Interviewer: The target is 5-formyltetrahydrofolate cyclo-ligase from Bacillaceae, with this sequence: MNKKLMRRQMTQDLRELDYLQYAHLSYQIGEQLYKTTDWENAETIGITVSRFPEVDTWSIIRMAWRQGKKVTIPKSDPLQKEMLFYQIESFLQMEKGYSDLYEPNTKETKLFLKQEIDLLIVPGLVFTKEGYRLGFGGGFYDRFLSDYHGNTVSLAFTKQIKEKIPTDYYDLPVQKIVTDSMLIDCLNKA

The starting design is a 66-residue minibinder: MTEFEKEFEKKLKEIAEYAKDAAQYLYELFQEYKEAAKKGEGEKLEKEIRKLLKAFLNGEDLKDVE

The predicted pose of the binder on its target:
């Protein structure tokens, strides 16, 4: 199955979640995340601002601030072919991109270096138990991960876990996946 | 609005439904194209955007397009 078809099928499947299911399952994922040592030990997190039907990260961002953590969110620069993270201290420091995607207002926010991010919450649409991901088409996280040495965790509804996805030679797996039902440790799999 | 711009916006809307990061990337390049086109300098970016669109619709991620 090619990437385009798999993305379309998973997006359609996820949109069948009613909002009450979506909200509750996202809450359970957050609660599981907060119990990890990766979360407990992180002083600075990198995380995307989610769009339905992705796992809700808005509540996770609020919890991070409540716990005194710094929150950084990404902005891609297509001309320089890079993805950079900027600290937000409120949602008012964001601006709306295309199709309700939120990005940092770089005039009002501080750039953080890759090595300053202790925990990276890596987005994806489909995942394997080995930690490989089918993302949202940009491929920026695979490039970002090539020299990122902090902890990586992905958030997924259980239905986003598949046995196999199309992968490229240079794709890098995440270390853990938190789902609504379990914590998957991707590093200890054969 | 040019034929390129109409074609691009139609395809971008479709892509945004399932590949939000690709859509945002292409949207930002399109804004750069529009600024360059106001100065008569849009041809290079139009070619780049068309190349990226073709590659993405053929199953590549945008980072892999050279």
């Amino acid at each position: 199955m090619n990437k385009k078809l798999m993305r379309r099928q998973m997006t359609q499947d996820l949109r069948e979640l009613d909002y009450l299911q979506y909200a509750h399952l996202s809450y359970q994922i957050g609660e599981q995340l907060y119990k990890t040592t990766d979360w407990e030990n992180a002083e600075t997190i990198g995380i995307t601002v989610s769009r339905f039907p992705e796992v809700d990260t808005w509540s996770i961002i609020r919890m991070a601030w409540r716990q005194g953590k710094k929150v950084t969110i990404p902005k891609s620069d297509p001309l320089q072919k890079e993805m950079l993270f900027y600290q937000i201290e409120s949602f008012l420091q964001m601006e709306k991109g295309y199709s309700d995607l939120y990005e940092p207002n770089t005039k009002e926010t501080k750039l953080f270096l890759k090595q300053e991010i202790d925990l990276l919450i890596v987005p994806g649409l489909v995942f394997t138990k080995e930690g490989y991901r089918l993302g949202f088409g940009g491929g920026f996280y695979d490039r970002f991960l090539s020299d990122y040495h902090g902890n990586t965790v992905s958030l997924a509804f259980t239905k986003q876990i598949k046995e196999k996805i199309p992968t490229d030679y240079y794709d890098l797996p995440v270390q853990k996946i938190v789902t609504d039902s379990m914590l998957i440790d991707c590093l200890n799999k054969a | 609005m040019t034929e390129f711009e109409k074609e691009f916006e139609k395809k971008l809307k479709e892509i945004a439904e399932y590949a939000k990061d690709a859509a945002q990337y292409l949207y930002e390049l399109f804004q750069e194209y529009k600024e360059a086109a106001k100065k008569g300098e849009g041809e290079k970016l139009e070619k780049e955007i068309r190349k990226l669109l073709k590659a993405f619709l053929n199953g590549e991620d945008l980072k892999d397009v050279e």

Where do the two meet?

Designer: The binder's first helix lies against the target's Lys4, Arg7, Arg8, Arg15 and Tyr98. Its second helix also reaches Tyr98, along with Leu101, Phe136, Phe140, Pro78 and Leu79. Its C-terminal loop runs beside the target's glycine-rich loop, Gly137 to Gly139. All structures and outcomes here come from prediction, with no laboratory measurement behind them.

Interviewer: The first candidate changes the binder's Glu66 to Asp. What happens?

Designer: Predicted binding is unchanged. Glu66, at the tip of the tail, has no steady partner on the target. The shorter Asp forms a salt bridge with the target's Lys81, and the binder's Lys63 gains one with Asp171, while its Asp61 loses contact with Gly137. Charge pairs on a mobile tail may be worth little because water competes for them. The starting design stays.

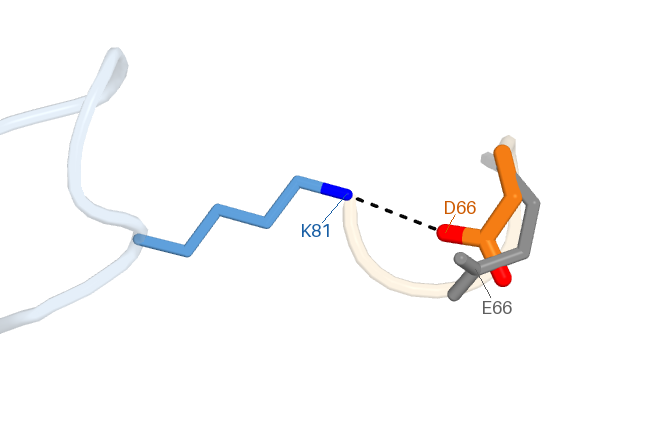
Glu66 to Asp near the target's Lys81, with the old side chain in gray, the new one in orange and target residues in blue. These views use one predicted model apiece and draw its polar contacts as dashes; only those that persist from model to model count as bonds in the text.

Interviewer: What about Lys63 to Ala, in the same loop?

Designer: That swap is expected to help. Lys63 rests against the target's Gly139 and Asp142. Ala keeps the Gly139 contact, touches Phe140 and makes a backbone-to-backbone hydrogen bond with Gly138. Elsewhere, the binder's Gly59 gains a backbone hydrogen bond to Lys3, Glu17 gains one to Arg15, and Leu29 meets Leu79, although Phe56 leaves Gly137. A small side chain probably lets the binder's loop settle closer to the target's glycines. This becomes the best design so far, and the next candidates carry Ala63.

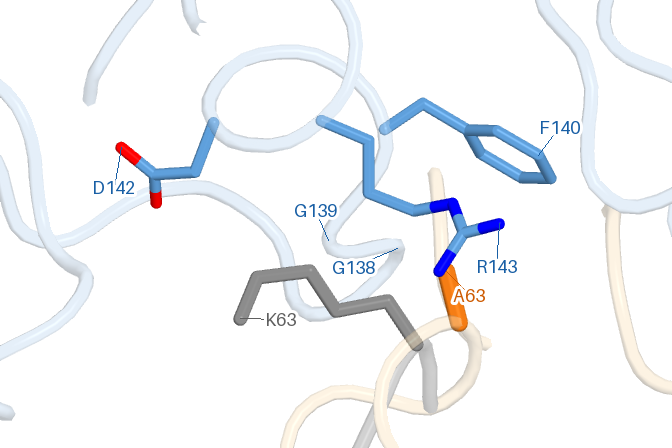
Lys63 to Ala, with the target's Gly138, Gly139, Phe140, Asp142 and Arg143.

Interviewer: In the second helix, how does Tyr25 to Phe compare?

Designer: It is level with the best design so far by the score. Tyr25 sits against the target's Pro78 and Phe140 and hydrogen bonds to the Pro78 backbone. Phe lacks the hydroxyl and loses that bond, but its ring keeps the same neighbors. The bond appears dispensable, though removing it brings no gain, so Tyr stays.

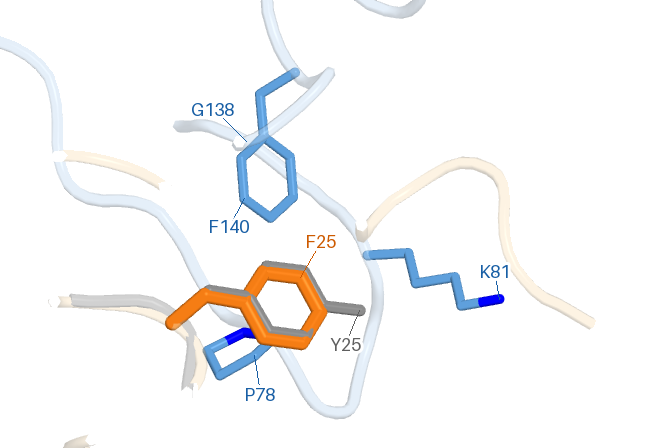
Tyr25 to Phe beside the target's Pro78, Lys81, Gly138 and Phe140.

Interviewer: And Leu12 to Gln, in the first helix?

Designer: There is no real change in predicted binding. Leu12 leans on the target's Tyr98, and so does Gln. Its methylene groups can lie against an aromatic ring despite the polar tip, which suggests this spot does not demand a fully hydrophobic residue. Leu is retained.

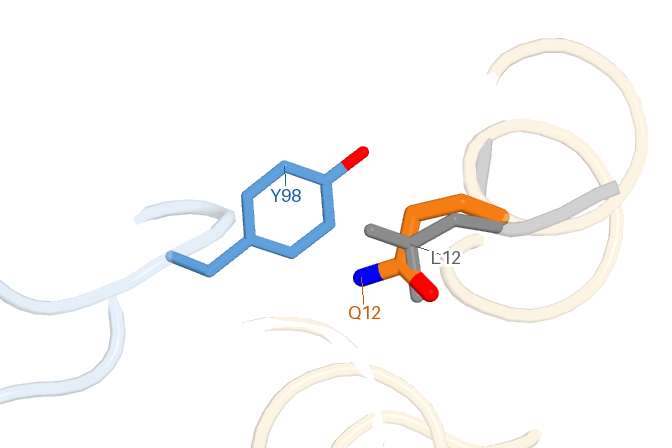
Leu12 to Gln next to the target's Tyr98.

Interviewer: Suppose the binder's Tyr25 goes to Gln.

Designer: The candidate performs about the same in silico. Gln loses the hydrogen bond to the target's Pro78 backbone but still touches Pro78 and Phe140. Around it, the binder's Ala19 meets Phe136, Gln24 meets Glu103 and Glu28 pairs with Lys75, while Lys20 loses Arg51. Even the ring seems optional at position 25, perhaps because those small shifts compensate. The swap is not adopted.

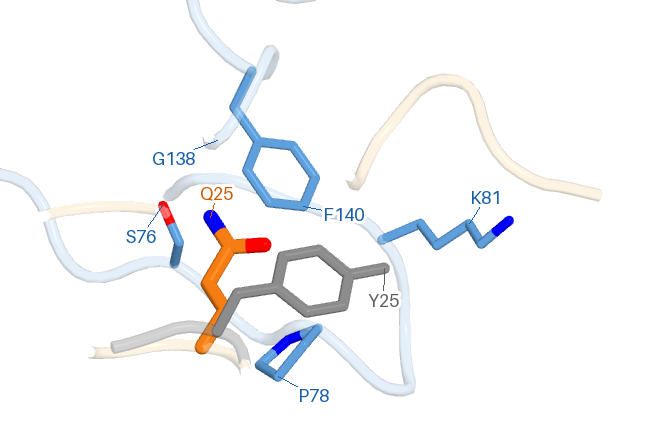
Tyr25 to Gln among the target's Ser76, Pro78, Lys81, Gly138 and Phe140.

Interviewer: What does Asp61 to His do in the binder's C-terminal loop?

Designer: It is expected to hurt, and by a lot. Asp61 forms salt bridges with the target's Lys3 and Arg7 and lies against Gly137 and Gly139. His, bulkier and mostly neutral, keeps only the Gly139 contact. It does remove a negative charge near the target's Asp142, and the binder's Ala63 and Asp64 pick up interactions with Arg143, but that falls short. The lost salt bridges are the likely cause. Asp61 stays.

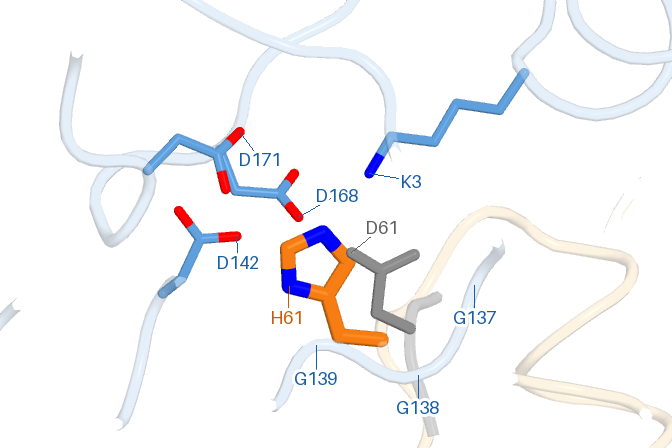
Asp61 to His, with the target's Lys3, Gly137, Gly138, Gly139, Asp142, Asp168 and Asp171.

Interviewer: How does the binder take Tyr18 to Phe?

Designer: Predicted binding holds steady. Tyr18, at the end of the first helix, lies along the target's Lys4, Arg7 and Arg8, whose long side chains suit an aromatic face. Phe keeps those contacts, so the hydroxyl seems to add little. Elsewhere, the binder's Ala63 gains a backbone hydrogen bond to Arg143 and Gly59 loses its bond to Lys3. The best design so far keeps Tyr.

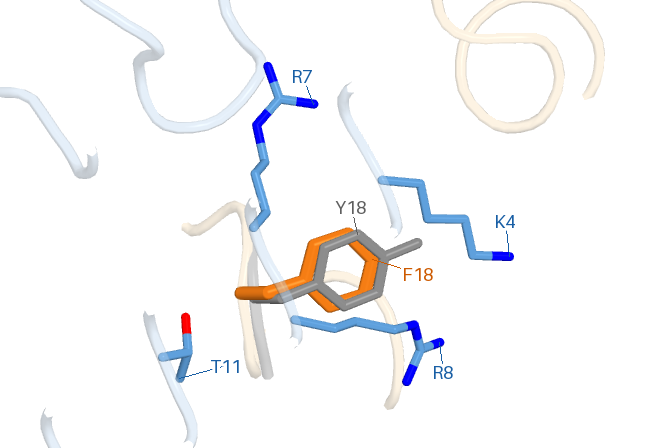
Tyr18 to Phe against the target's Lys4, Arg7, Arg8 and Thr11.

Interviewer: What comes of Ala23 to Ile, in the second helix?

Designer: It underperforms badly in silico. Ala and Ile both touch the target's Tyr98, so the difference shows up nearby. The binder's Ala16 loses Tyr98, Lys20 loses Arg51, and Glu17 loses its backbone hydrogen bond to Arg15. Gains toward the binder's C-terminus, involving Phe56, Leu62 and Ala63, do not make up for it. My inference is that the larger, branched side chain crowds Tyr98 and shifts how both helices sit. Ala is kept.

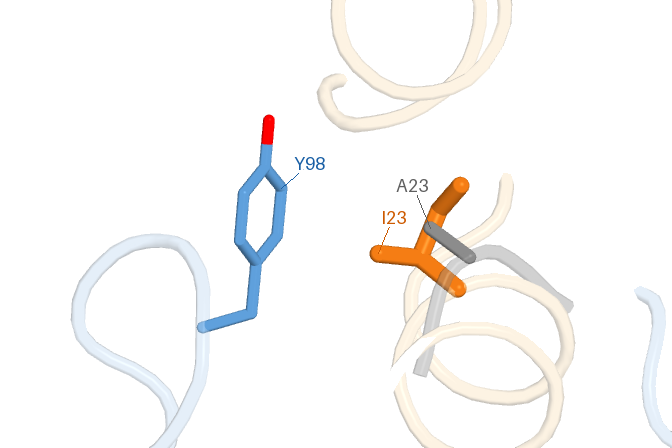
Ala23 to Ile beside the target's Tyr98.

Interviewer: And its neighbor, Gln24 to Asn?

Designer: That one is neutral by the score. Gln24 hydrogen bonds to the backbone of the target's Tyr98 and touches Leu101. Asn, a methylene shorter, keeps Leu101 but loses the bond, and the binder's Ala16 also slips off Tyr98. The contacts alone do not explain why those losses cost so little. Gln remains.

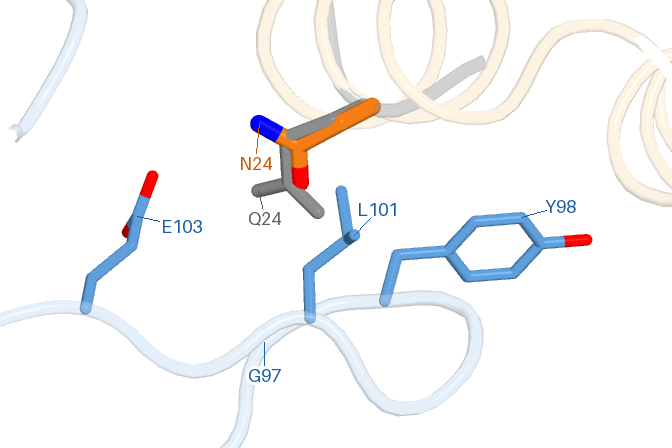
Gln24 to Asn, with the target's Gly97, Tyr98, Leu101 and Glu103.

Interviewer: What is the outcome for Asp21 to Leu?

Designer: Predicted binding is sharply reduced. Asp21, near the start of the second helix, touches the target's Phe136 and shares a backbone hydrogen bond with it. Leu might look like a natural partner for a phenyl ring, but the variant has no reliably predicted placement on the target, so I cannot describe new contacts. Asp often stabilizes the beginning of a helix, and Leu may disturb that local shape or simply not fit. The swap is dropped.

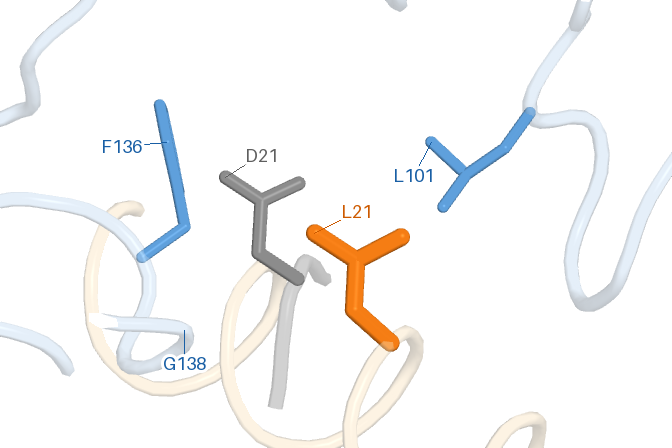
Asp21 to Leu, overlaid on the earlier design's pose, with the target's Leu101, Phe136 and Gly138.

Interviewer: Back in the C-terminal loop, how about Asp61 to Thr?

Designer: It is far inferior by the score. Thr still touches the target's Gly137, but loses Gly139 and the salt bridges to Lys3 and Arg7. Other contacts rearrange too. The binder's Glu28 pairs with Lys75, for example, while Ala16 and Gly59 lose their backbone hydrogen bonds to Arg51 and Lys3. Thr is close to Asp in size and still fares poorly, as His does, which points to the negative charge as what matters. Asp61 stays in place.

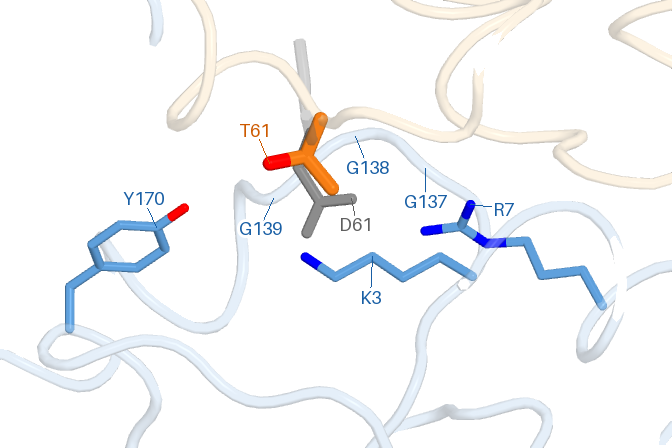
Asp61 to Thr among the target's Lys3, Arg7, Gly137, Gly138, Gly139 and Tyr170.

Interviewer: What about Lys13 to Ala, in the first helix?

Designer: It is expected neither to help nor to hurt. Lys13 only grazes the target's Tyr98, and the same is true of Ala. With so little contact, the long charged side chain apparently contributes little to the interface. The best design so far is unaltered.

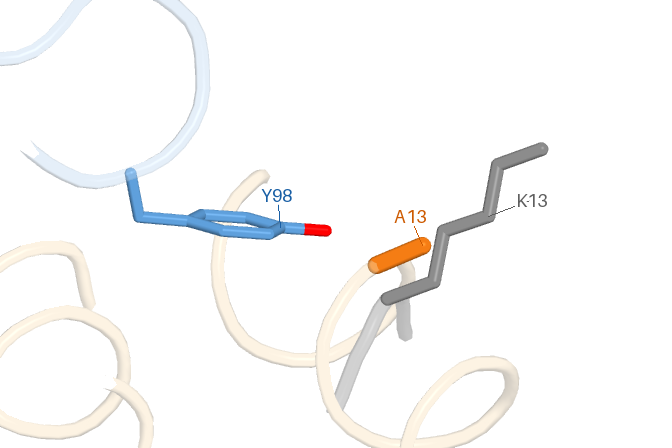
Lys13 to Ala near the target's Tyr98.

Interviewer: And Ala19 to Val, in the turn between the first two helices?

Designer: Predicted binding drops steeply. Ala19 only brushes the target's Arg7 and Phe136, yet with Val the prediction cannot settle on a convincing complex. Such light contacts do not explain a loss this large. Val branches right next to the backbone, so it may strain the turn that positions the binder's Tyr18, Lys20 and Asp21. Ala19 is retained.

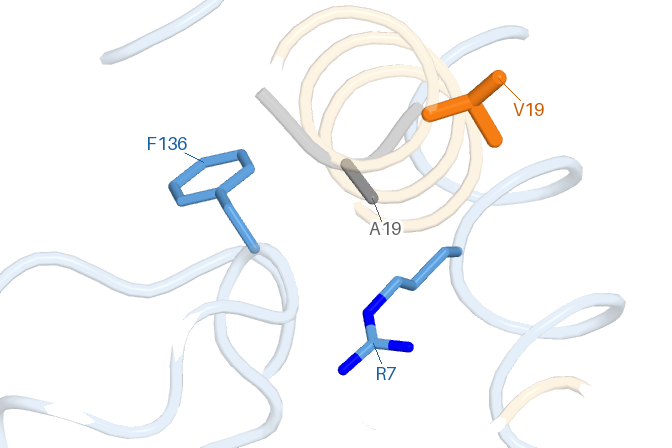
Ala19 to Val, superimposed on the earlier design's pose, with the target's Arg7 and Phe136.

Interviewer: How does Glu28 to Lys fare in the second helix?

Designer: It outperforms the best design so far in silico. Glu28 touches the target's Pro78 but sits near Glu103, a like charge. Lys keeps the Pro78 contact, forms a salt bridge with Glu103 and hydrogen bonds to Ser76, at both its side chain and its backbone. Turning repulsion into attraction probably accounts for much of the gain. The binder's Tyr25 loses its hydrogen bond to Pro78, which already looked dispensable. Lys28 is carried forward with Ala63.

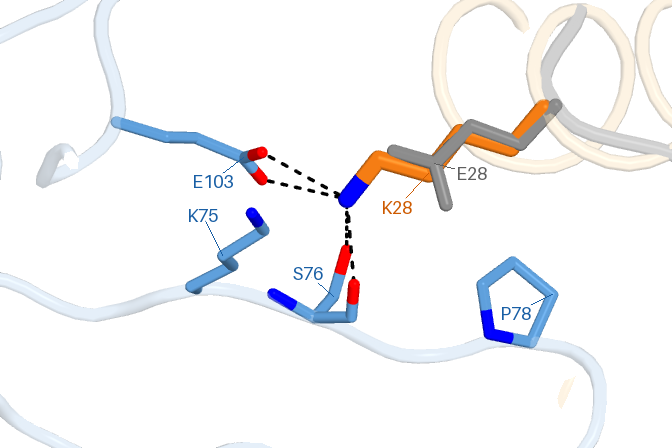
Glu28 to Lys, with the target's Lys75, Ser76, Pro78 and Glu103.

Interviewer: With those in place, what does Glu66 to Asp do?

Designer: Again, predicted binding is unchanged. In this setting, Glu and Asp each make only glancing contact with the target's Lys81. The tip of the tail seems indifferent to the length of its acidic side chain, and Glu stays.

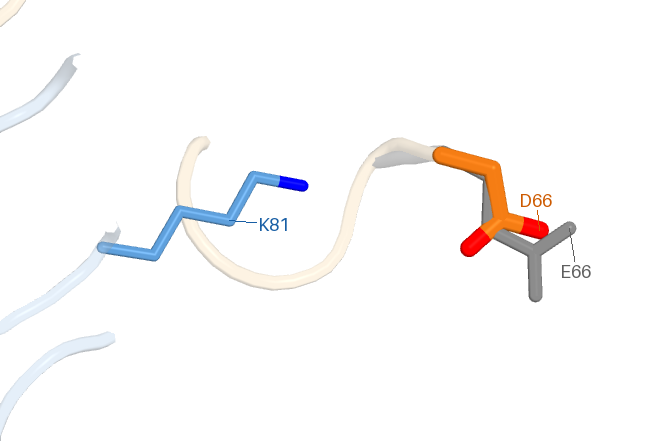
Glu66 to Asp beside the target's Lys81.

Interviewer: Which design comes out best overall?

Designer: The one combining Lys63 to Ala and Glu28 to Lys. It is far superior to the starting design by the score, and its interface is predicted with confidence. Its sequence is: MTEFEKEFEKKLKEIAEYAKDAAQYLYKLFQEYKEAAKKGEGEKLEKEIRKLLKAFLNGEDLADVE

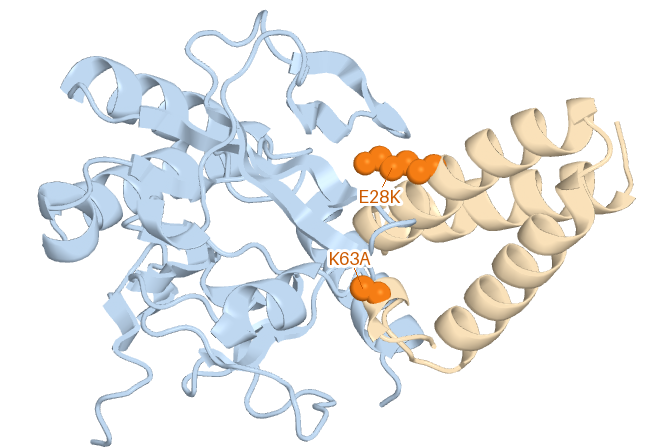
The whole final complex, with the target in pale blue, the binder in pale orange and the side chains that differ from the start as orange spheres.

Interviewer: So what does this target want from a binder?

Designer: The predictions favor close backbone contact with the target's Phe136 to Gly138, made by binder residues 21, 22, 62 and 63, with a small side chain at 63. They favor Asp at binder position 61, facing the target's basic patch around Arg7, and Lys at 28, facing Glu103 and Ser76. They also favor Asp at 21 and Ala at both 19 and 23.

There is more freedom at other binder positions. Either Tyr or Phe serves at 18, and Tyr, Phe or Gln at 25, while 12, 13, 24 and 66 tolerate the swaps tried. The things to avoid, by these predictions, are losing the charge at 61, placing an acid beside the target's Glu103, and putting bulkier hydrophobic side chains at 19, 21 or 23, where the fit appears tight.